The target was a bacterial protein containing the N-terminal domain of a PadR transcription regulator. Its site combined a patch of helical surface, offering aromatic and aliphatic side chains, with neighbouring strands and loops, and it was rich in arginine. None of the binders here was made or assayed, so every structure and outcome is a prediction.

Here is the target: MGRESLGEFEQFVLLAIVRLGSDVYGVPIVEEIRQRTGRSVSRAAVYIALRRLESKGLVTSRMADPTPERGGRSKRMFRIQPAGVELLRDSRHALLSMWQDIEPALEEQ

And here is the starting design, an 86-residue minibinder: SPYPPEIRALMVERDRLAGEVFDLVERSGISKGPDFLGEKPSEEAAAAITPEAPEPFEDQFAELFWRYLLVAGELEEKLDAWAAAQ

Here is the predicted structure of the unmutated complex.
């Protein structure tokens, strides 16, 4: 926890999962990040981030059973883990602490 | 170079999976450019996989690319460990 940190894109991926709910597919994650940040986001970049997050224990994945809504096809679903939520909170707190009362110093630049 | 047999097997599997990912993208008609590796997708690529049959390509890509990432990650870890032992 204290030695591990999230890259900005990894944070965006985790936040997208949280906003979308429990178990989510990769394509909605891509769309959520695009809509919220206005950034160009590739499908591959999202899956690379998800794999890294899974290797860190911050996300889990599983193959979902086919359903009529998905055309009977299995899809890989992703879920944020408690450690991922905690790391997001730590990252936000650290960033906000660095921004606290910064405006006078910024105006002197 | 004399890589250990385990590492050579991972290299073969990684390359095989990379080829399968490439073949999948080729068959799909989707742009092969930056929209898969870190850039904005083309309008044609988004339309081709979203409206009517996003699931055949997306499901196949997701699982195939995930398998590739697992093998590539394991290979990287083993290469690092082997190099450190030299």
């Amino acid at each position: 926890m204290g030695r591990e940190s999230l890259g900005e894109f990894e944070q965006f991926v985790l936040l997208a999962i949280v906003r979308l709910g429990s178990d989510v597919y990769g394509v909605p994650i891509v769309e959520e990040i695009r809509q919220r940040t206005g950034r160009s986001v590739s499908r591959a970049a999202v899956y690379i981030a998800l794999r890294r997050l899974e290797s860190k224990g911050l996300v889990t994945s599983r193959m979902a059973d086919p359903t009529p809504e998905r055309g009977g096809r299995s899809k890989r679903m992703f879920r944020i883990q408690p450690a991922g939520v905690e790391l997001l909170r730590d990252s936000r707190h650290a960033l906000l602490s660095m921004w606290q009362d910064i405006e006078p110093a910024l105006e002197e630049q | 170079s004399p890589y250990p047999p385990e590492i050579r097997a991972l290299m073969v599997e990684r390359d095989r999976l990379a080829g399968e990912v490439f073949d999948l993208v080729e068959r799909s008609g989707i742009s092969k450019g930056p929209d898969f590796l870190g850039e904005k997708p083309s309008e044609e690529a988004a339309a081709a996989i979203t409206p009517e049959a996003p699931e055949p390509f997306e499901d196949q890509f997701a699982e195939l690319f995930w398998r590739y990432l697992l093998v590539a990650g394991e290979l990287e870890e083993k290469l690092d460990a082997w190099a450190a032992a030299q």

The starting binder met the target mainly through its fourth helix. Each step made one mutation in the running best and was compared with it.

The thing to know about L37M is that it left the predicted interaction about the same. Leu37, in the binder's second helix, only grazed target Ser42, and methionine found no lasting partner. Little was at stake in that exchange, and leucine stayed.

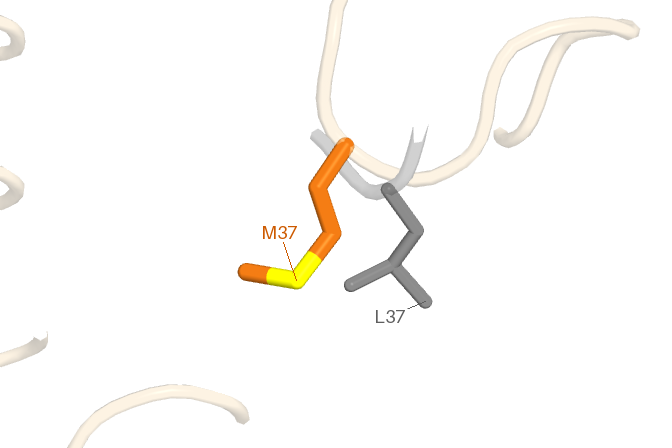
L37M, with the old binder laid onto the new pose, the old side chain gray and the new orange; target residues, elsewhere blue, are too distant to draw. Each close-up shows one of several predicted models, with close polar atoms joined by dashes; the description keeps to bonds found in a majority of the models.

For D59I, the computed consequence for complex formation was a loss. Binder Asp59, on the fourth helix, had rested against target Arg73 and Lys75, and with isoleucine the binder could not be placed reliably. A carboxylate probably suited those positive neighbours better than a branched hydrocarbon, so aspartate remained.

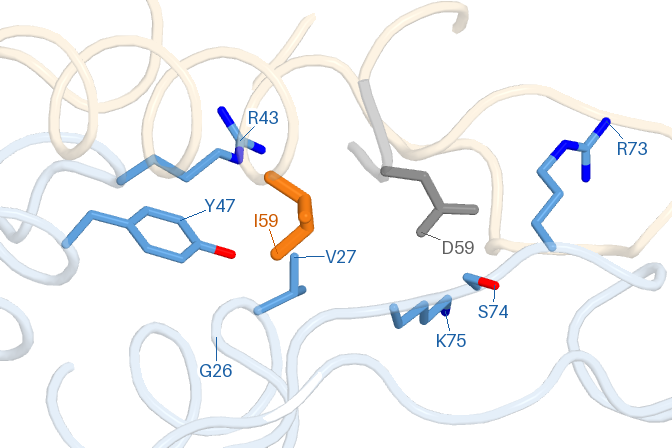
D59I laid onto the earlier design's pose, with target residues including Arg43, Tyr47, Arg73 and Lys75.

What happened to predicted binding with L70Y was that it went down. Leu70, farther along the same helix, had leaned on target Arg51, and the variant had no convincing docked arrangement. Tyrosine often pairs well with arginine, but here its ring may have been too bulky. The mutation was dropped.

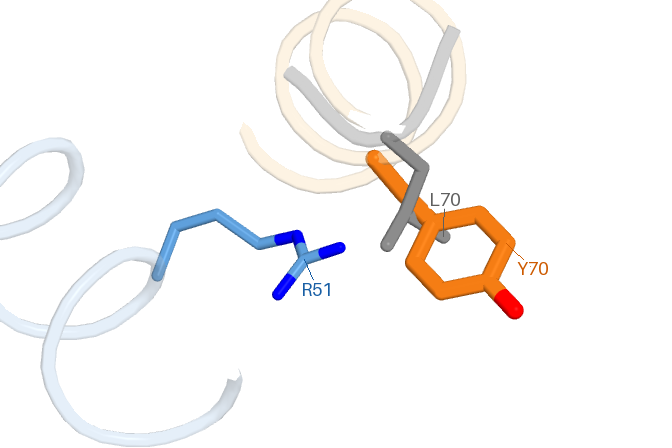
L70Y beside target Arg51.

F65E seemed to diminish the modelled affinity. The binder's Phe65 had sat against target Ala44, Tyr47 and Ile48, a largely nonpolar patch. Glutamate left the complex poorly defined and was discarded. Presumably it gave up the ring's fit while bringing a charge that is costly to take out of water.

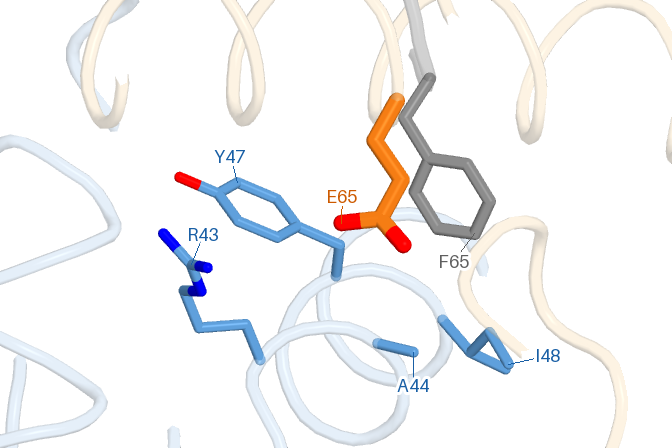
F65E with target Arg43, Ala44, Tyr47 and Ile48.

Were the binder to take on L69I, the expected result would be weaker binding. Leu69, one helical turn along, had reached target Tyr47, Ile48 and Arg51, and no dependable placement emerged with isoleucine. The two are the same size, but isoleucine branches nearer the backbone, which suggests that shape or helix preference mattered. Leucine was retained.

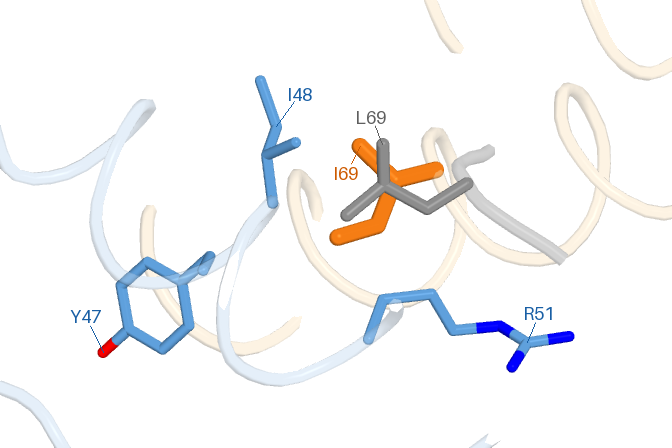
L69I with target Tyr47, Ile48 and Arg51.

The point about W66N is that it weakened the predicted interaction. Binder Trp66 had stretched from target Leu50, Arg51 and Glu54 on a helix to Arg76 and Phe78 on a strand. A small, polar asparagine probably could not cover that surface, and the binder's position became uncertain. Tryptophan stayed.

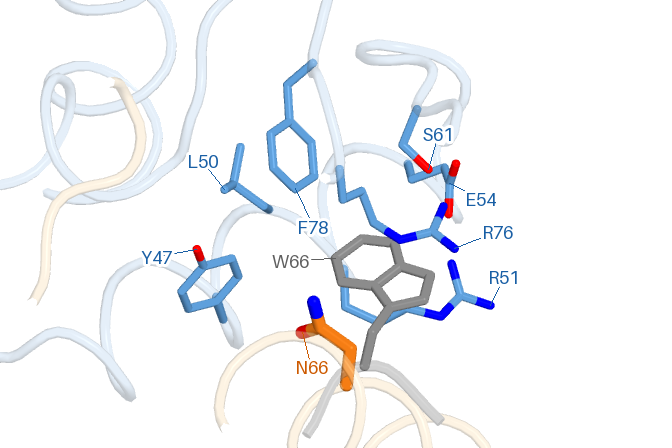
W66N laid onto the earlier design's pose, with target residues including Leu50, Arg51, Glu54, Arg76 and Phe78.

With F36N, the modelling showed no real difference in complex formation. Phe36, on the binder's second helix, had merely brushed target Ser42, Arg43 and Ala44, and asparagine held no contact. This ring apparently contributed little, and the running best was unchanged.

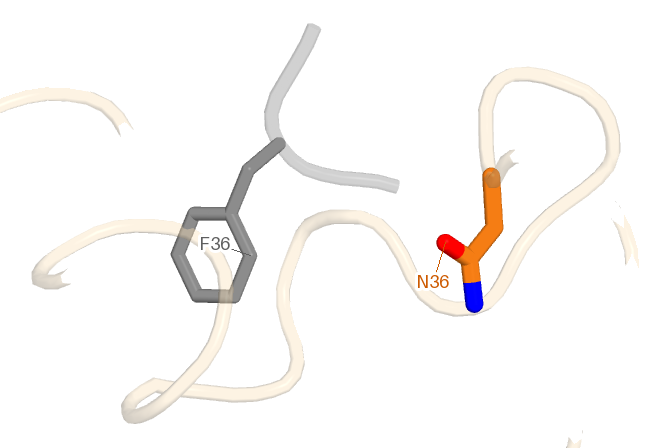
F36N, with the old binder laid onto the new pose and no target residue near enough to draw.

With L37F, predicted binding stayed put. Leucine had skimmed target Ser42, and phenylalanine skimmed Ala44 as well, while the binder's Phe36 settled against target Arg43. Like methionine, the ring seemed too peripheral to matter, and it was not kept.

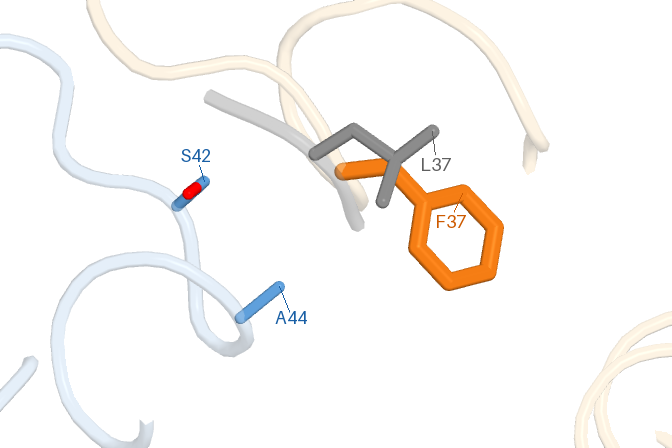
L37F near target Ser42 and Ala44.

P34E appeared to enhance the computed affinity, and it entered the running best. Neither proline nor glutamate at this second-helix position touched the target consistently, although binder Phe61 gained a contact with target Ala44. The contacts do not really explain the gain. Attraction to nearby target arginines, or a backbone freed from proline, may have helped.

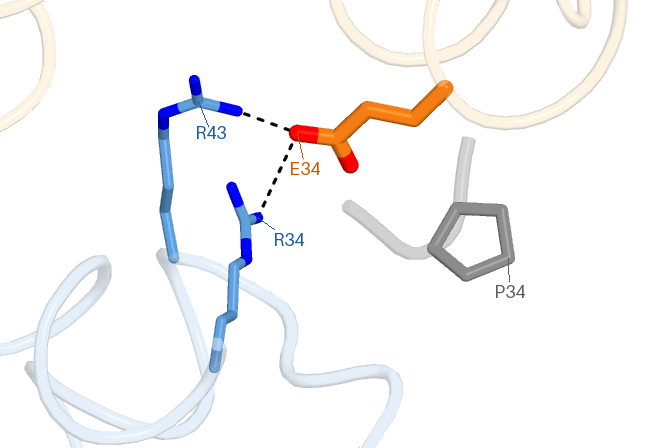
P34E, with the old binder laid onto the new pose, near target Arg34 and Arg43.

Had the binder taken on F65Y, the predicted result would have been a loss in binding. Phe65 had fitted against target Ala44, Tyr47 and Ile48, and one added hydroxyl left the docking unresolved. Taken with the glutamate result, this suggested a snug patch that disfavored polar groups, and phenylalanine remained.

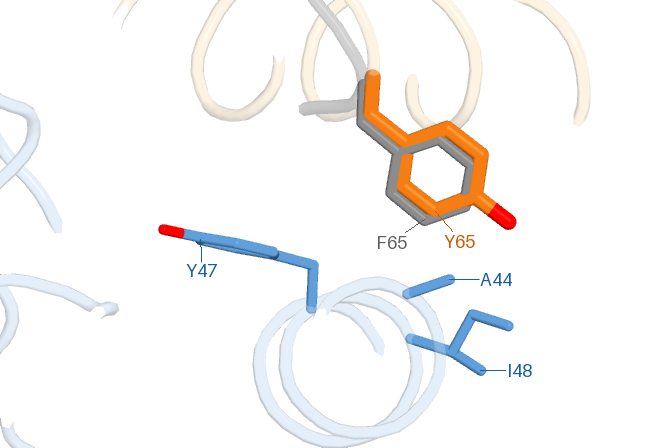
F65Y with target Ala44, Tyr47 and Ile48.

The thing to know about I30D is that it left the modelled interaction much as it was. Neither side chain at this binder loop position engaged the target. Elsewhere, binder Asp59 traded its contact with target Lys75 for one with Tyr25, including a hydrogen bond, to no evident benefit. The mutation was set aside.

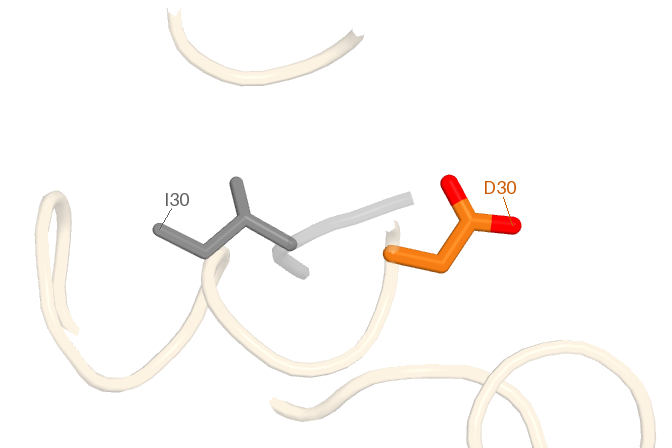
I30D, with the old binder laid onto the new pose and no target residue within drawing range.

For E63Q, the predicted effect on complex formation was a loss. Glu63, on the binder's fourth helix, had touched target Met63 and formed a salt bridge with target Arg76. The variant gave no trustworthy complex and was dropped. Since glutamine keeps roughly the same shape, the missing charge was the likely cause.

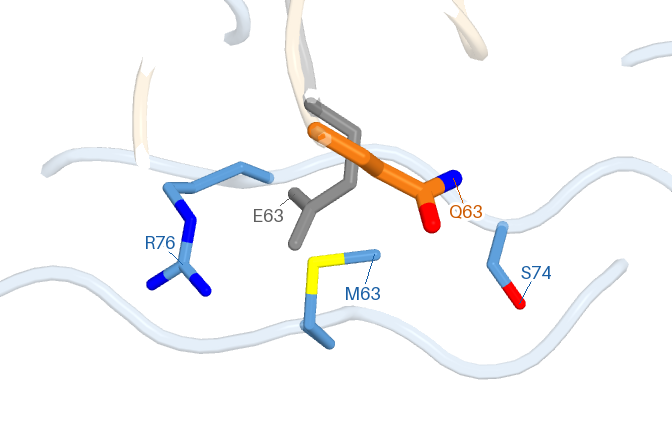
E63Q with target Met63, Ser74 and Arg76.

What happened to computed binding with P56V was that it went up. Pro56, early in the fourth helix, had touched target Arg73 in the starting design but no longer did so steadily in the running best. Valine lay against that arginine, plausibly using the hydrocarbon stretch of its side chain. It was carried forward, giving P34E/P56V.

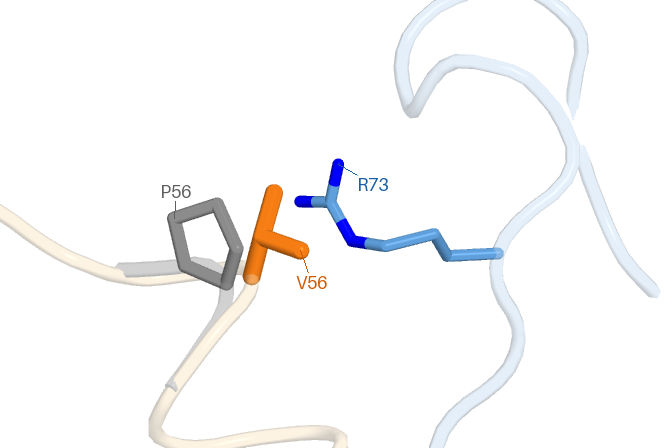
P56V beside target Arg73.

D35V seemed to enhance the predicted affinity greatly, and it joined the running best. Asp35, on the binder's second helix, had formed a salt bridge with target Arg34 and a hydrogen bond between its own backbone and that of target Arg43. Valine gave up the bridge, kept the hydrogen bond, added another to the backbone of target Ala44, and nestled against Arg43.

Its neighbours shifted too. Binder Glu34 gained a salt bridge with target Arg43. Binder Phe36 left Arg43, exchanged its backbone bond to Ala44 for one to Ser42, and now rested on Ala44, which binder Phe61 released. Valine may therefore have seated this whole segment better, outweighing the lost ion pair.

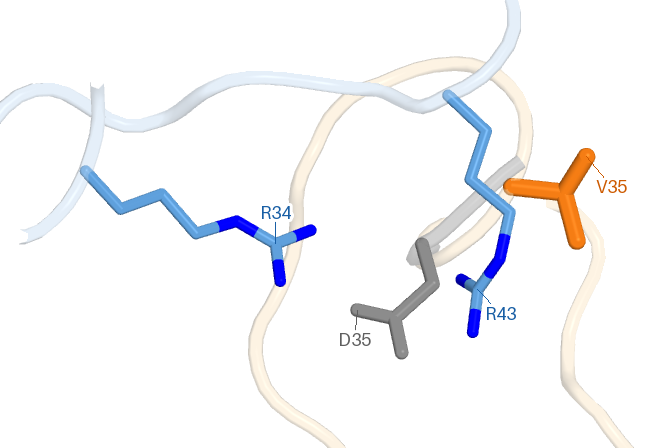
D35V with target Arg34 and Arg43.

Were the binder to adopt G73F, we would expect essentially no change in binding. Gly73, on the fourth helix, had no regular partner, whereas phenylalanine reached target Arg51 and Arg52. The added contact brought no clear advantage, perhaps because it lay at the exposed rim, and glycine stayed.

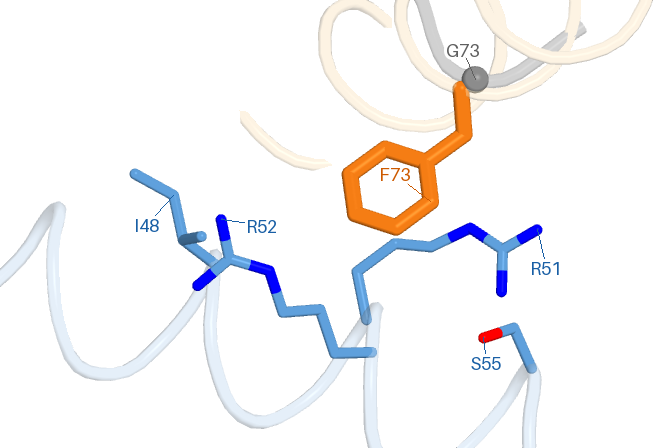
G73F with target Ile48, Arg51, Arg52 and Ser55.

The point about E63K is that it weakened the modelled interaction. Lysine lost glutamate's contacts with target Met63 and Arg76, including the salt bridge. Binder Glu55 and Asp59 also lost their bridges to target Arg70, and binder Gly38 its hydrogen bond to target Ser40, although binder Phe61 regained target Ala44. Both neutralizing and reversing the charge had now fared worse, pointing to a need for an acid opposite Arg76. Glutamate was retained.

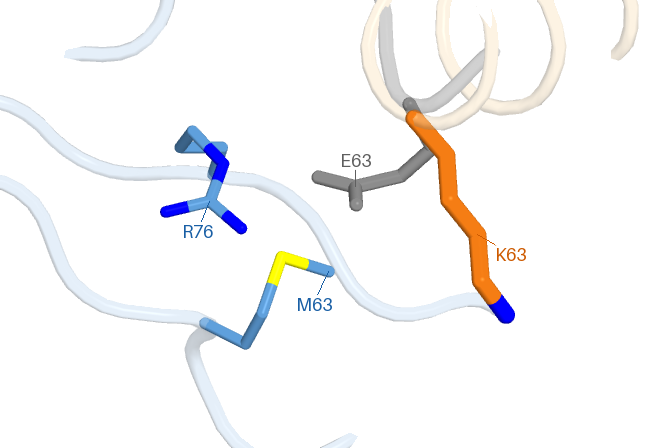
E63K with target Met63 and Arg76.

For L70V, the computed consequence for the complex was little difference. The shorter valine scarcely reached target Arg51, where leucine had made firm contact, and binder Trp66 exchanged target Tyr47 for Glu54. The position apparently tolerated a smaller aliphatic side chain better than the larger tyrosine. Leucine stayed.

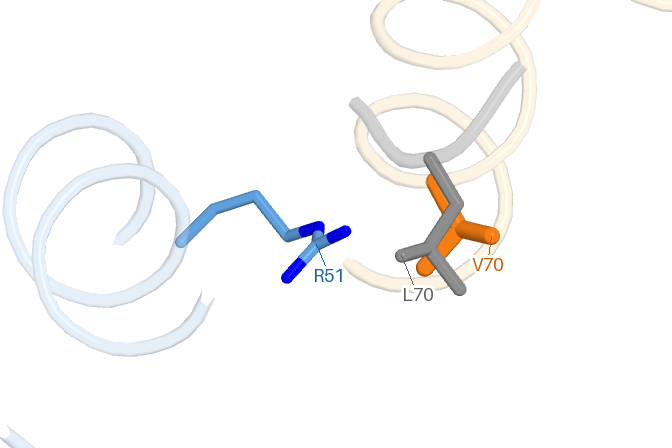
L70V beside target Arg51.

The best design overall was P34E/D35V/P56V, which ranked far above the start in predicted binding and had a confidently modelled interface.

Here is its sequence: SPYPPEIRALMVERDRLAGEVFDLVERSGISKGEVFLGEKPSEEAAAAITPEAPEVFEDQFAELFWRYLLVAGELEEKLDAWAAAQ

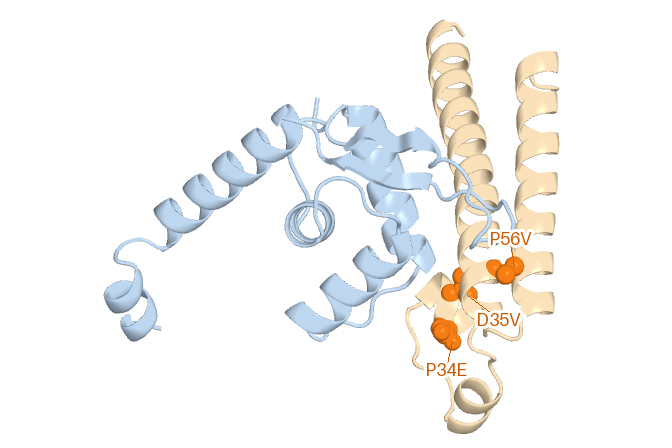
The whole final complex, with the target pale blue, the binder pale orange and the side chains of P34E/D35V/P56V as orange spheres.

So what did this target want from a binder? The predictions favored a closely fitted hydrophobic face on the binder's fourth helix: phenylalanine at 65 and leucine at 69 over target Tyr47 and Ile48, and tryptophan at 66 reaching from target Leu50 and Arg51 to Arg76 and Phe78. Around that face they favored acids opposite arginines, especially binder Glu63 against target Arg76 and binder Asp59 against target Arg70 and Arg73. Binder Glu55, Glu58, Phe61 and Ala62 also made contacts, but were never varied.

They also favored valine at binder position 56, beside target Arg73, and above all at 35, where the binder's backbone hydrogen-bonded to target Arg43 and Ala44, with glutamate next door at 34. Both valines were assessed only with that glutamate present.

The changes to avoid, on these predictions, were removing the negative charge at binder positions 59 or 63, adding polarity at 65, putting a small polar residue at 66, moving the branch at 69, and placing a bulky tyrosine at 70. The mutations tried at 30, 36, 37 and 73 made little predicted difference, even when they added contact with the target.